Biochemist: What is the target?

Structural biologist: It is a eukaryotic ubiquitin-related modifier 1 homolog, a small protein with a ubiquitin-like fold. The site spans a face of its sheet, neighboring loops and the C-terminal tail. Every structure here is a computed model, and every outcome is a prediction drawn from one.

Biochemist: The target sequence is: MNSELEITLNFSGGAELLFGKIKLHTVKLPSQETWCMKKLLVWIKENLLKERPELFLQGGTVRPGILVLVNNADWELVGQLDYNLQNKDEIVFISTLHGG

The starting minibinder is: GPGESPEERRRRNALISKDLSDLAESFREVVKEGNPAPVRVLKRRILSDIRAYAKQPHLTPEVRRQIRELLELVLAVSNQ

In silico complex, binder last:
């Protein structure tokens, strides 16, 4: 039993510009907590996001126009905000918007 | 449609044009990154959006051209 969840985050399609142009982030989260996608989004905003948070999060979820993949599947297939993270999950955020 | 003012029509076409431009840019970036699943998912989303936009009335010639160009862009990338 690992004491940490290891999650890979990939920001793609221009989304990486909000994260200092760094696309791939390996993140370690304490496994004693329950990590749902909603909690992960808050963590991403607080710990990785470099600028213009309104271009990533709106209304407690990703901005419309950002696609989310969990292990190569669209997150709508696994419960979106309610998806509970598992060790070695790969999460991809794809921006379809270039607002400026 | 009937009841849409010329100003509303121009605004609708401008929003579609911006969306098509943004999708093209995002697709080019995702393809450059080389990961098959993001390409596949974004291509599917773009084809769906294009199909929905193509059904709308009173699209400008520019928007129709953008639709065709975006369609050509995504179809040029082989399926994975």

How do they meet?

Structural biologist: The binder's first helix runs along target S12, G13 and S95 through H98, near the charged E16 and K23. Its second helix covers target L67, L69 and I94 and reaches N72. Each step makes swaps in the binder and is compared with the parent, the best design so far.

Biochemist: Take S26N. The serine hydrogen-bonds to target H98 and the backbone of G13 and S95, and rests against T96.

Structural biologist: The calculation strongly disfavors it, yielding no reliable complex. A small hydroxyl probably fits between these stretches of target chain where a larger amide cannot.

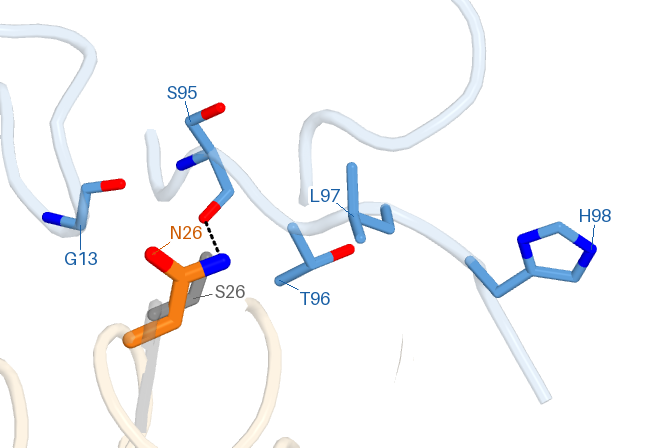
Binder swap S26N near target G13, S95 and H98, with the old side chain gray, the new one orange and target residues blue. These views use one predicted model apiece and draw its polar contacts as dashes; a bond that most other predictions lack is treated as absent in the text.

Biochemist: What about K18E, D22E, E25K and E29T together? K18 bonds to the backbone of target H98, D22 touches L97 and H98, E25 touches H98, and E29 lies on G13 near E16.

Structural biologist: By the model, that variant is far less likely to bind, and its placement is uncertain. Glutamate cannot donate the lysine's hydrogen bond, which may matter, but no swap can be singled out.

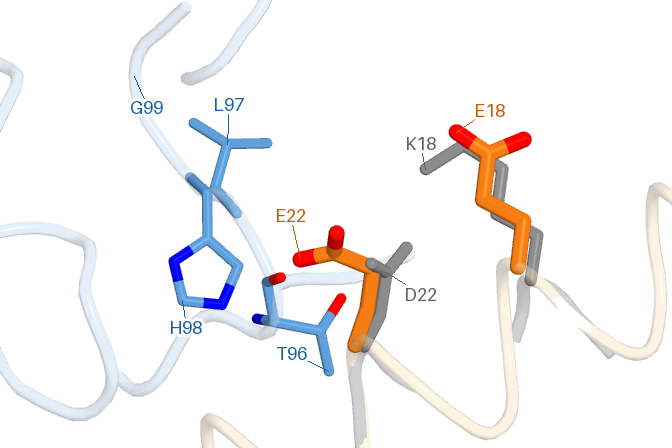
Binder swaps D22E and K18E beside target T96, L97 and H98.

Biochemist: And E29Y alone, replacing that acid near target G13 and E16?

Structural biologist: It is heavily disfavored, with no dependable docking. Tyrosine removes a like-charge pairing, but its ring may be too bulky beside the target's glycine loop.

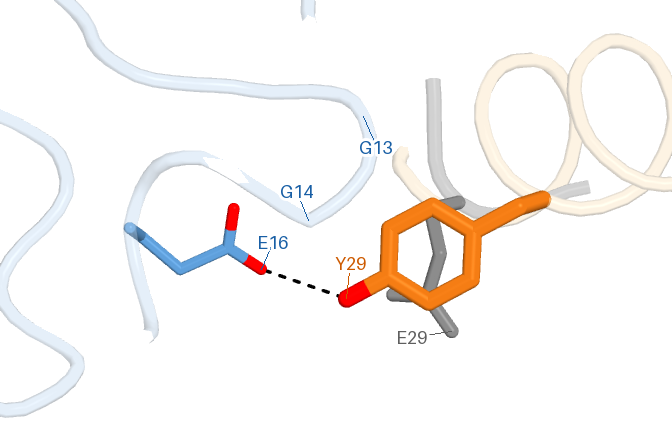
Binder swap E29Y with target G13, G14 and E16.

Biochemist: How does E29D fare at the same spot?

Structural biologist: The calculation favors it, and it becomes the parent. D29 still touches target G13 and sits near E16, but adds a hydrogen bond to the G13 backbone and a salt bridge with target K23. Being one carbon shorter seems to put the carboxylate within reach of both.

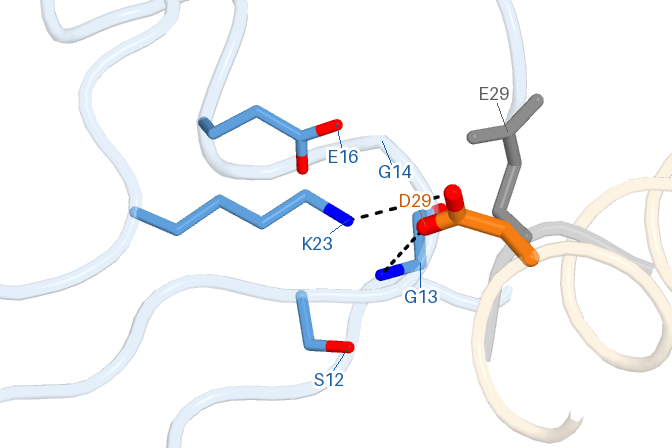
Binder swap E29D with target G13, E16 and K23.

Biochemist: In the second helix, P38 rests on target L69. What does P38L do?

Structural biologist: Binding becomes much less likely by the model, which cannot settle on an arrangement. Leucine suits a greasy surface chemically, so I suspect there is too little room.

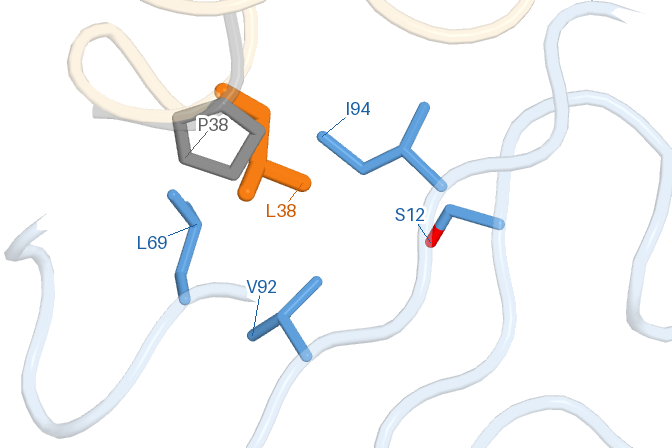
Binder swap P38L with target L69, V92 and I94.

Biochemist: Consider D19N, S26R, P38L and R45I. D19 grazes target T96 and L97, S26 bonds to G13, S95 and H98, P38 meets L69, and R45 leans on L67.

Structural biologist: The set is strongly disfavored and has no trustworthy pose. P38L is already costly alone, and arginine probably crowds the serine's niche, so we learn little about the other swaps.

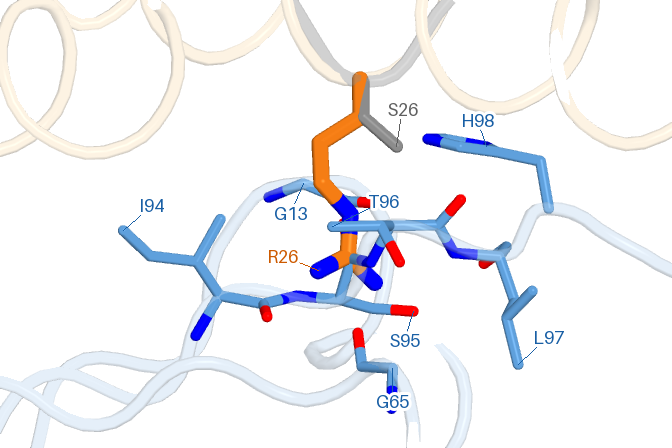
Binder swap S26R, overlaid on the parent's pose, near target G13, S95 and H98.

Biochemist: What of D29R? The aspartate engages the target's G13 backbone and K23, close to E16.

Structural biologist: This design is far less likely to bind, and the model cannot place it with confidence. Arginine might pair with target E16, but it is long, cannot accept the backbone hydrogen bond, and would probably repel K23.

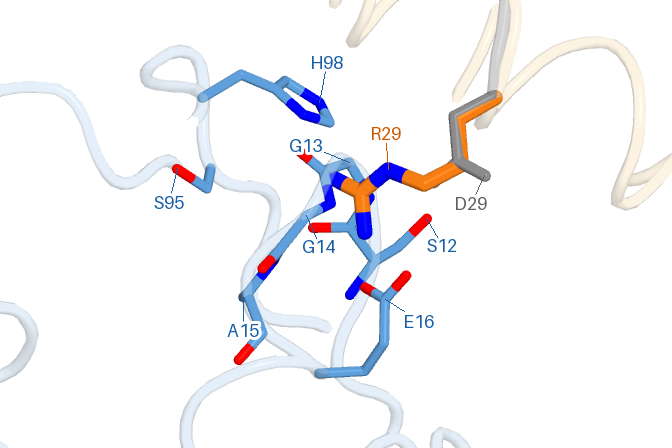
Binder swap D29R, overlaid on the parent's pose, near target G13 and E16.

Biochemist: Now D22M, E33D, A37I and R45L. D22 touches target L97 and H98, E33 bonds to S12 and pairs with K23, A37 meets N72, and R45 meets L67.

Structural biologist: Together they are disfavored by a wide margin. With no credible complex to inspect, the contacts cannot tell us which swap is responsible.

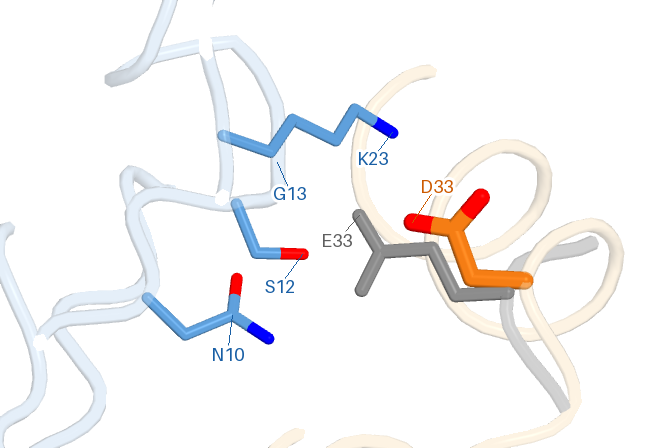
Binder swap E33D, overlaid on the parent's pose, near target S12 and K23.

Biochemist: And L23G, E25D, R40F and R45F? Binder L23 lies on target T96, E25 on H98 and R45 on L67, while R40 brushes N72.

Structural biologist: The model makes binding much less likely and leaves the docking unresolved. Glycine removes a contacting side chain and tends to loosen helices, though the other swaps could contribute.

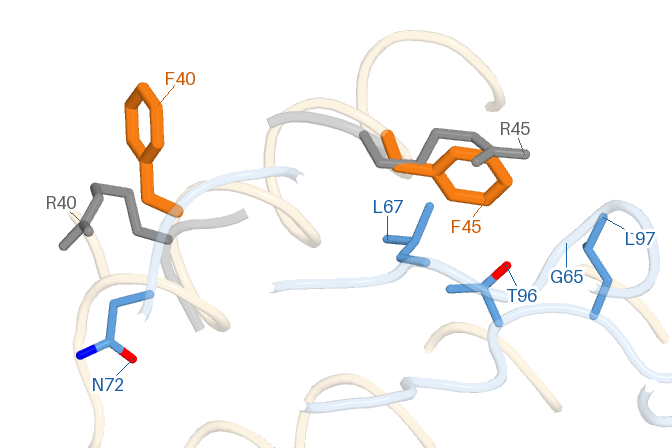
Binder swaps R45F and R40F near target L67, N72 and T96.

Biochemist: Suppose the only swap is L23F, at the leucine against target T96.

Structural biologist: That is more likely to bind, by the model, and is carried forward. F23 has the same partner, so the contacts don't explain the gain. The ring may cover the threonine more fully.

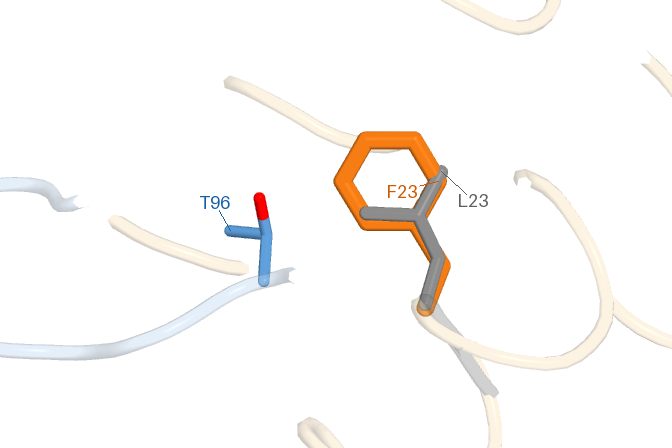
Binder swap L23F beside target T96.

Biochemist: V30 only skims target S12, G13 and I94. What happens with V30T?

Structural biologist: The calculation comes out strongly against it, with no well-defined complex. Threonine has nearly valine's shape, so polarity is the likely cause: a hydroxyl may be buried without a partner.

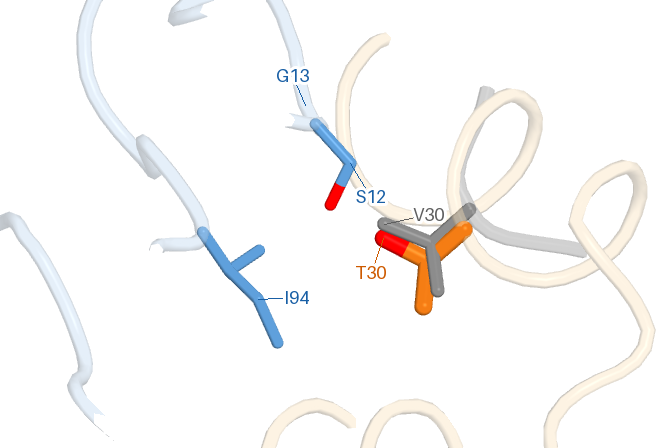
Binder swap V30T with target S12, G13 and I94.

Biochemist: How about D22Q? In this parent, the aspartate touches target L97 and H98 and bonds to the H98 backbone.

Structural biologist: It is sharply disfavored. Q22 keeps those contacts, but binder K18 loses its own hydrogen bond to the H98 backbone. Perhaps the aspartate, a helical turn away, holds that lysine in position.

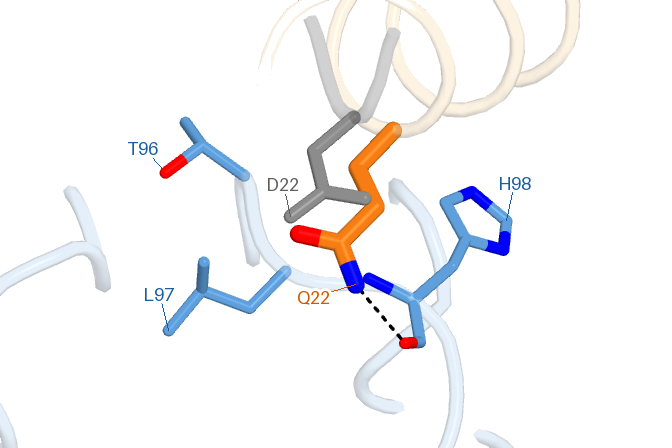
Binder swap D22Q with target T96, L97 and H98.

Biochemist: With F23 in place, what does the reversal D29E do? D29 still engages target G13 and K23.

Structural biologist: By the model, binding is far less likely. E29 loses the G13 contacts and the K23 salt bridge while staying near target E16, and a new contact between binder E33 and target S12 does not compensate. The charge is unchanged, so length appears decisive.

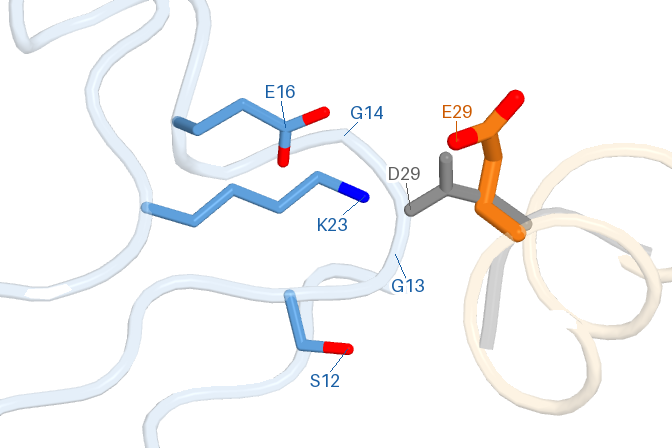
Binder swap D29E with target G13, E16 and K23.

Biochemist: And E33D by itself? The glutamate hydrogen-bonds to target S12 and forms a salt bridge with K23.

Structural biologist: The calculation favors it, giving a new parent. D33 keeps the salt bridge but drops the S12 bond, so the contacts offer no clear explanation. A shorter side chain may lose less freedom on pairing. Its earlier appearance in a disfavored group was a poor guide to its effect alone.

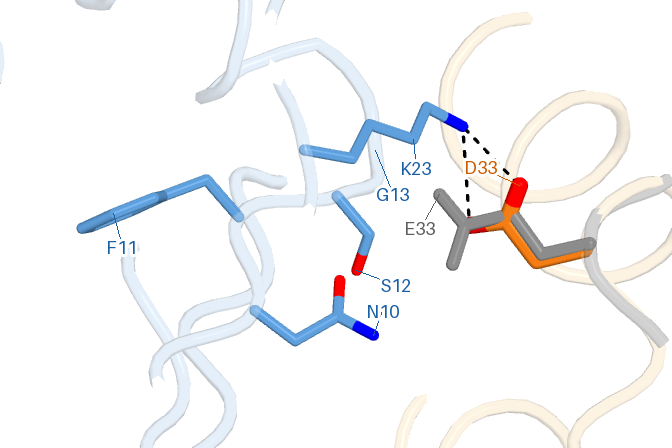
Binder swap E33D with target S12 and K23.

Biochemist: Take E25I, P38A, V41L and R45Y. E25 lies on target H98, P38 on L69 and I94, V41 on L69, and R45 on L67.

Structural biologist: The model rates this more likely to bind, and all four carry forward. I25 stays on target H98, while A38 only grazes L69 and I94. L41 spans target L67, L69 and D74, and Y45 touches L67 and T96. Binder D33 regains its bond to target S12, and binder N35 gains one to N72. Broader coverage of the hydrophobic patch may help, but the credit belongs to the group.

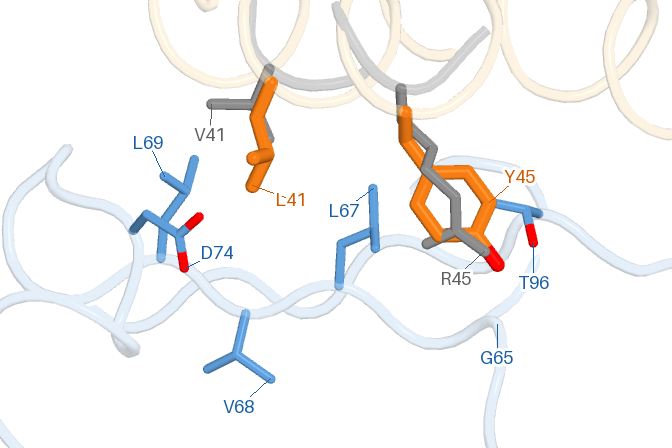
Binder swaps V41L and R45Y with target L67, L69, D74 and T96.

Biochemist: What about D19S, D29Y, D33V and A38V? D19 brushes target L97, D29 bonds to G13, D33 bonds to S12, both of those acids pair with K23, and A38 skims L69 and I94.

Structural biologist: The combination is strongly disfavored, and no convincing complex emerges. Removing both partners of target K23 is a plausible cause, though these swaps are not separated.

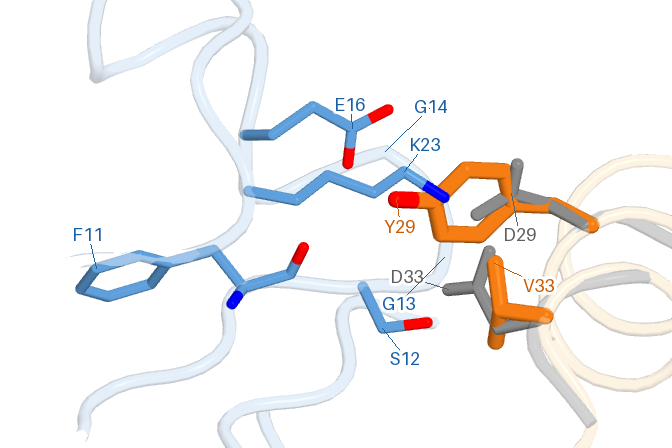
Binder swaps D29Y and D33V, overlaid on the parent's pose, near target S12, G13 and K23.

Biochemist: Which design is best overall?

Structural biologist: The one carrying L23F, E25I, E29D, E33D, P38A, V41L and R45Y. By the model, it is far more likely to bind than the start, and its interface is confidently predicted. Its sequence is: GPGESPEERRRRNALISKDLSDFAISFRDVVKDGNPAAVRLLKRYILSDIRAYAKQPHLTPEVRRQIRELLELVLAVSNQ

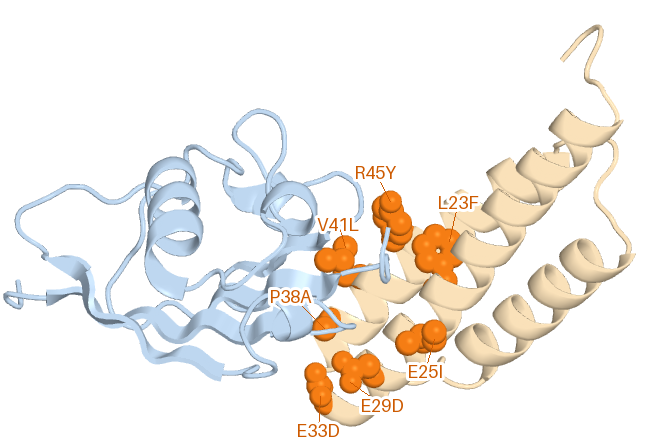
The final complex, with the target pale blue, the binder pale orange and side chains that differ from the start as orange spheres.

Biochemist: So what does this target want from a binder?

Structural biologist: The predictions favor short polar side chains along the first helix: S26 to bond with target G13, S95 and H98, D29 to reach the G13 backbone, and both D29 and D33 to pair with target K23. Toward the target's tail, they favor keeping binder K18 and D22 at H98 and placing an aromatic F23 on T96.

Over target L67 and L69, they favor binder L41 and Y45 with a small A38, supported only as a set that includes I25. At the edge, the final model has binder N35 and A37 meeting target N72, and binder R44 forming a salt bridge with target D74.

On the binder, the predictions argue against enlarging S26, anything longer than aspartate at 29, leucine at 38, a polar threonine at 30 and glutamine at 22.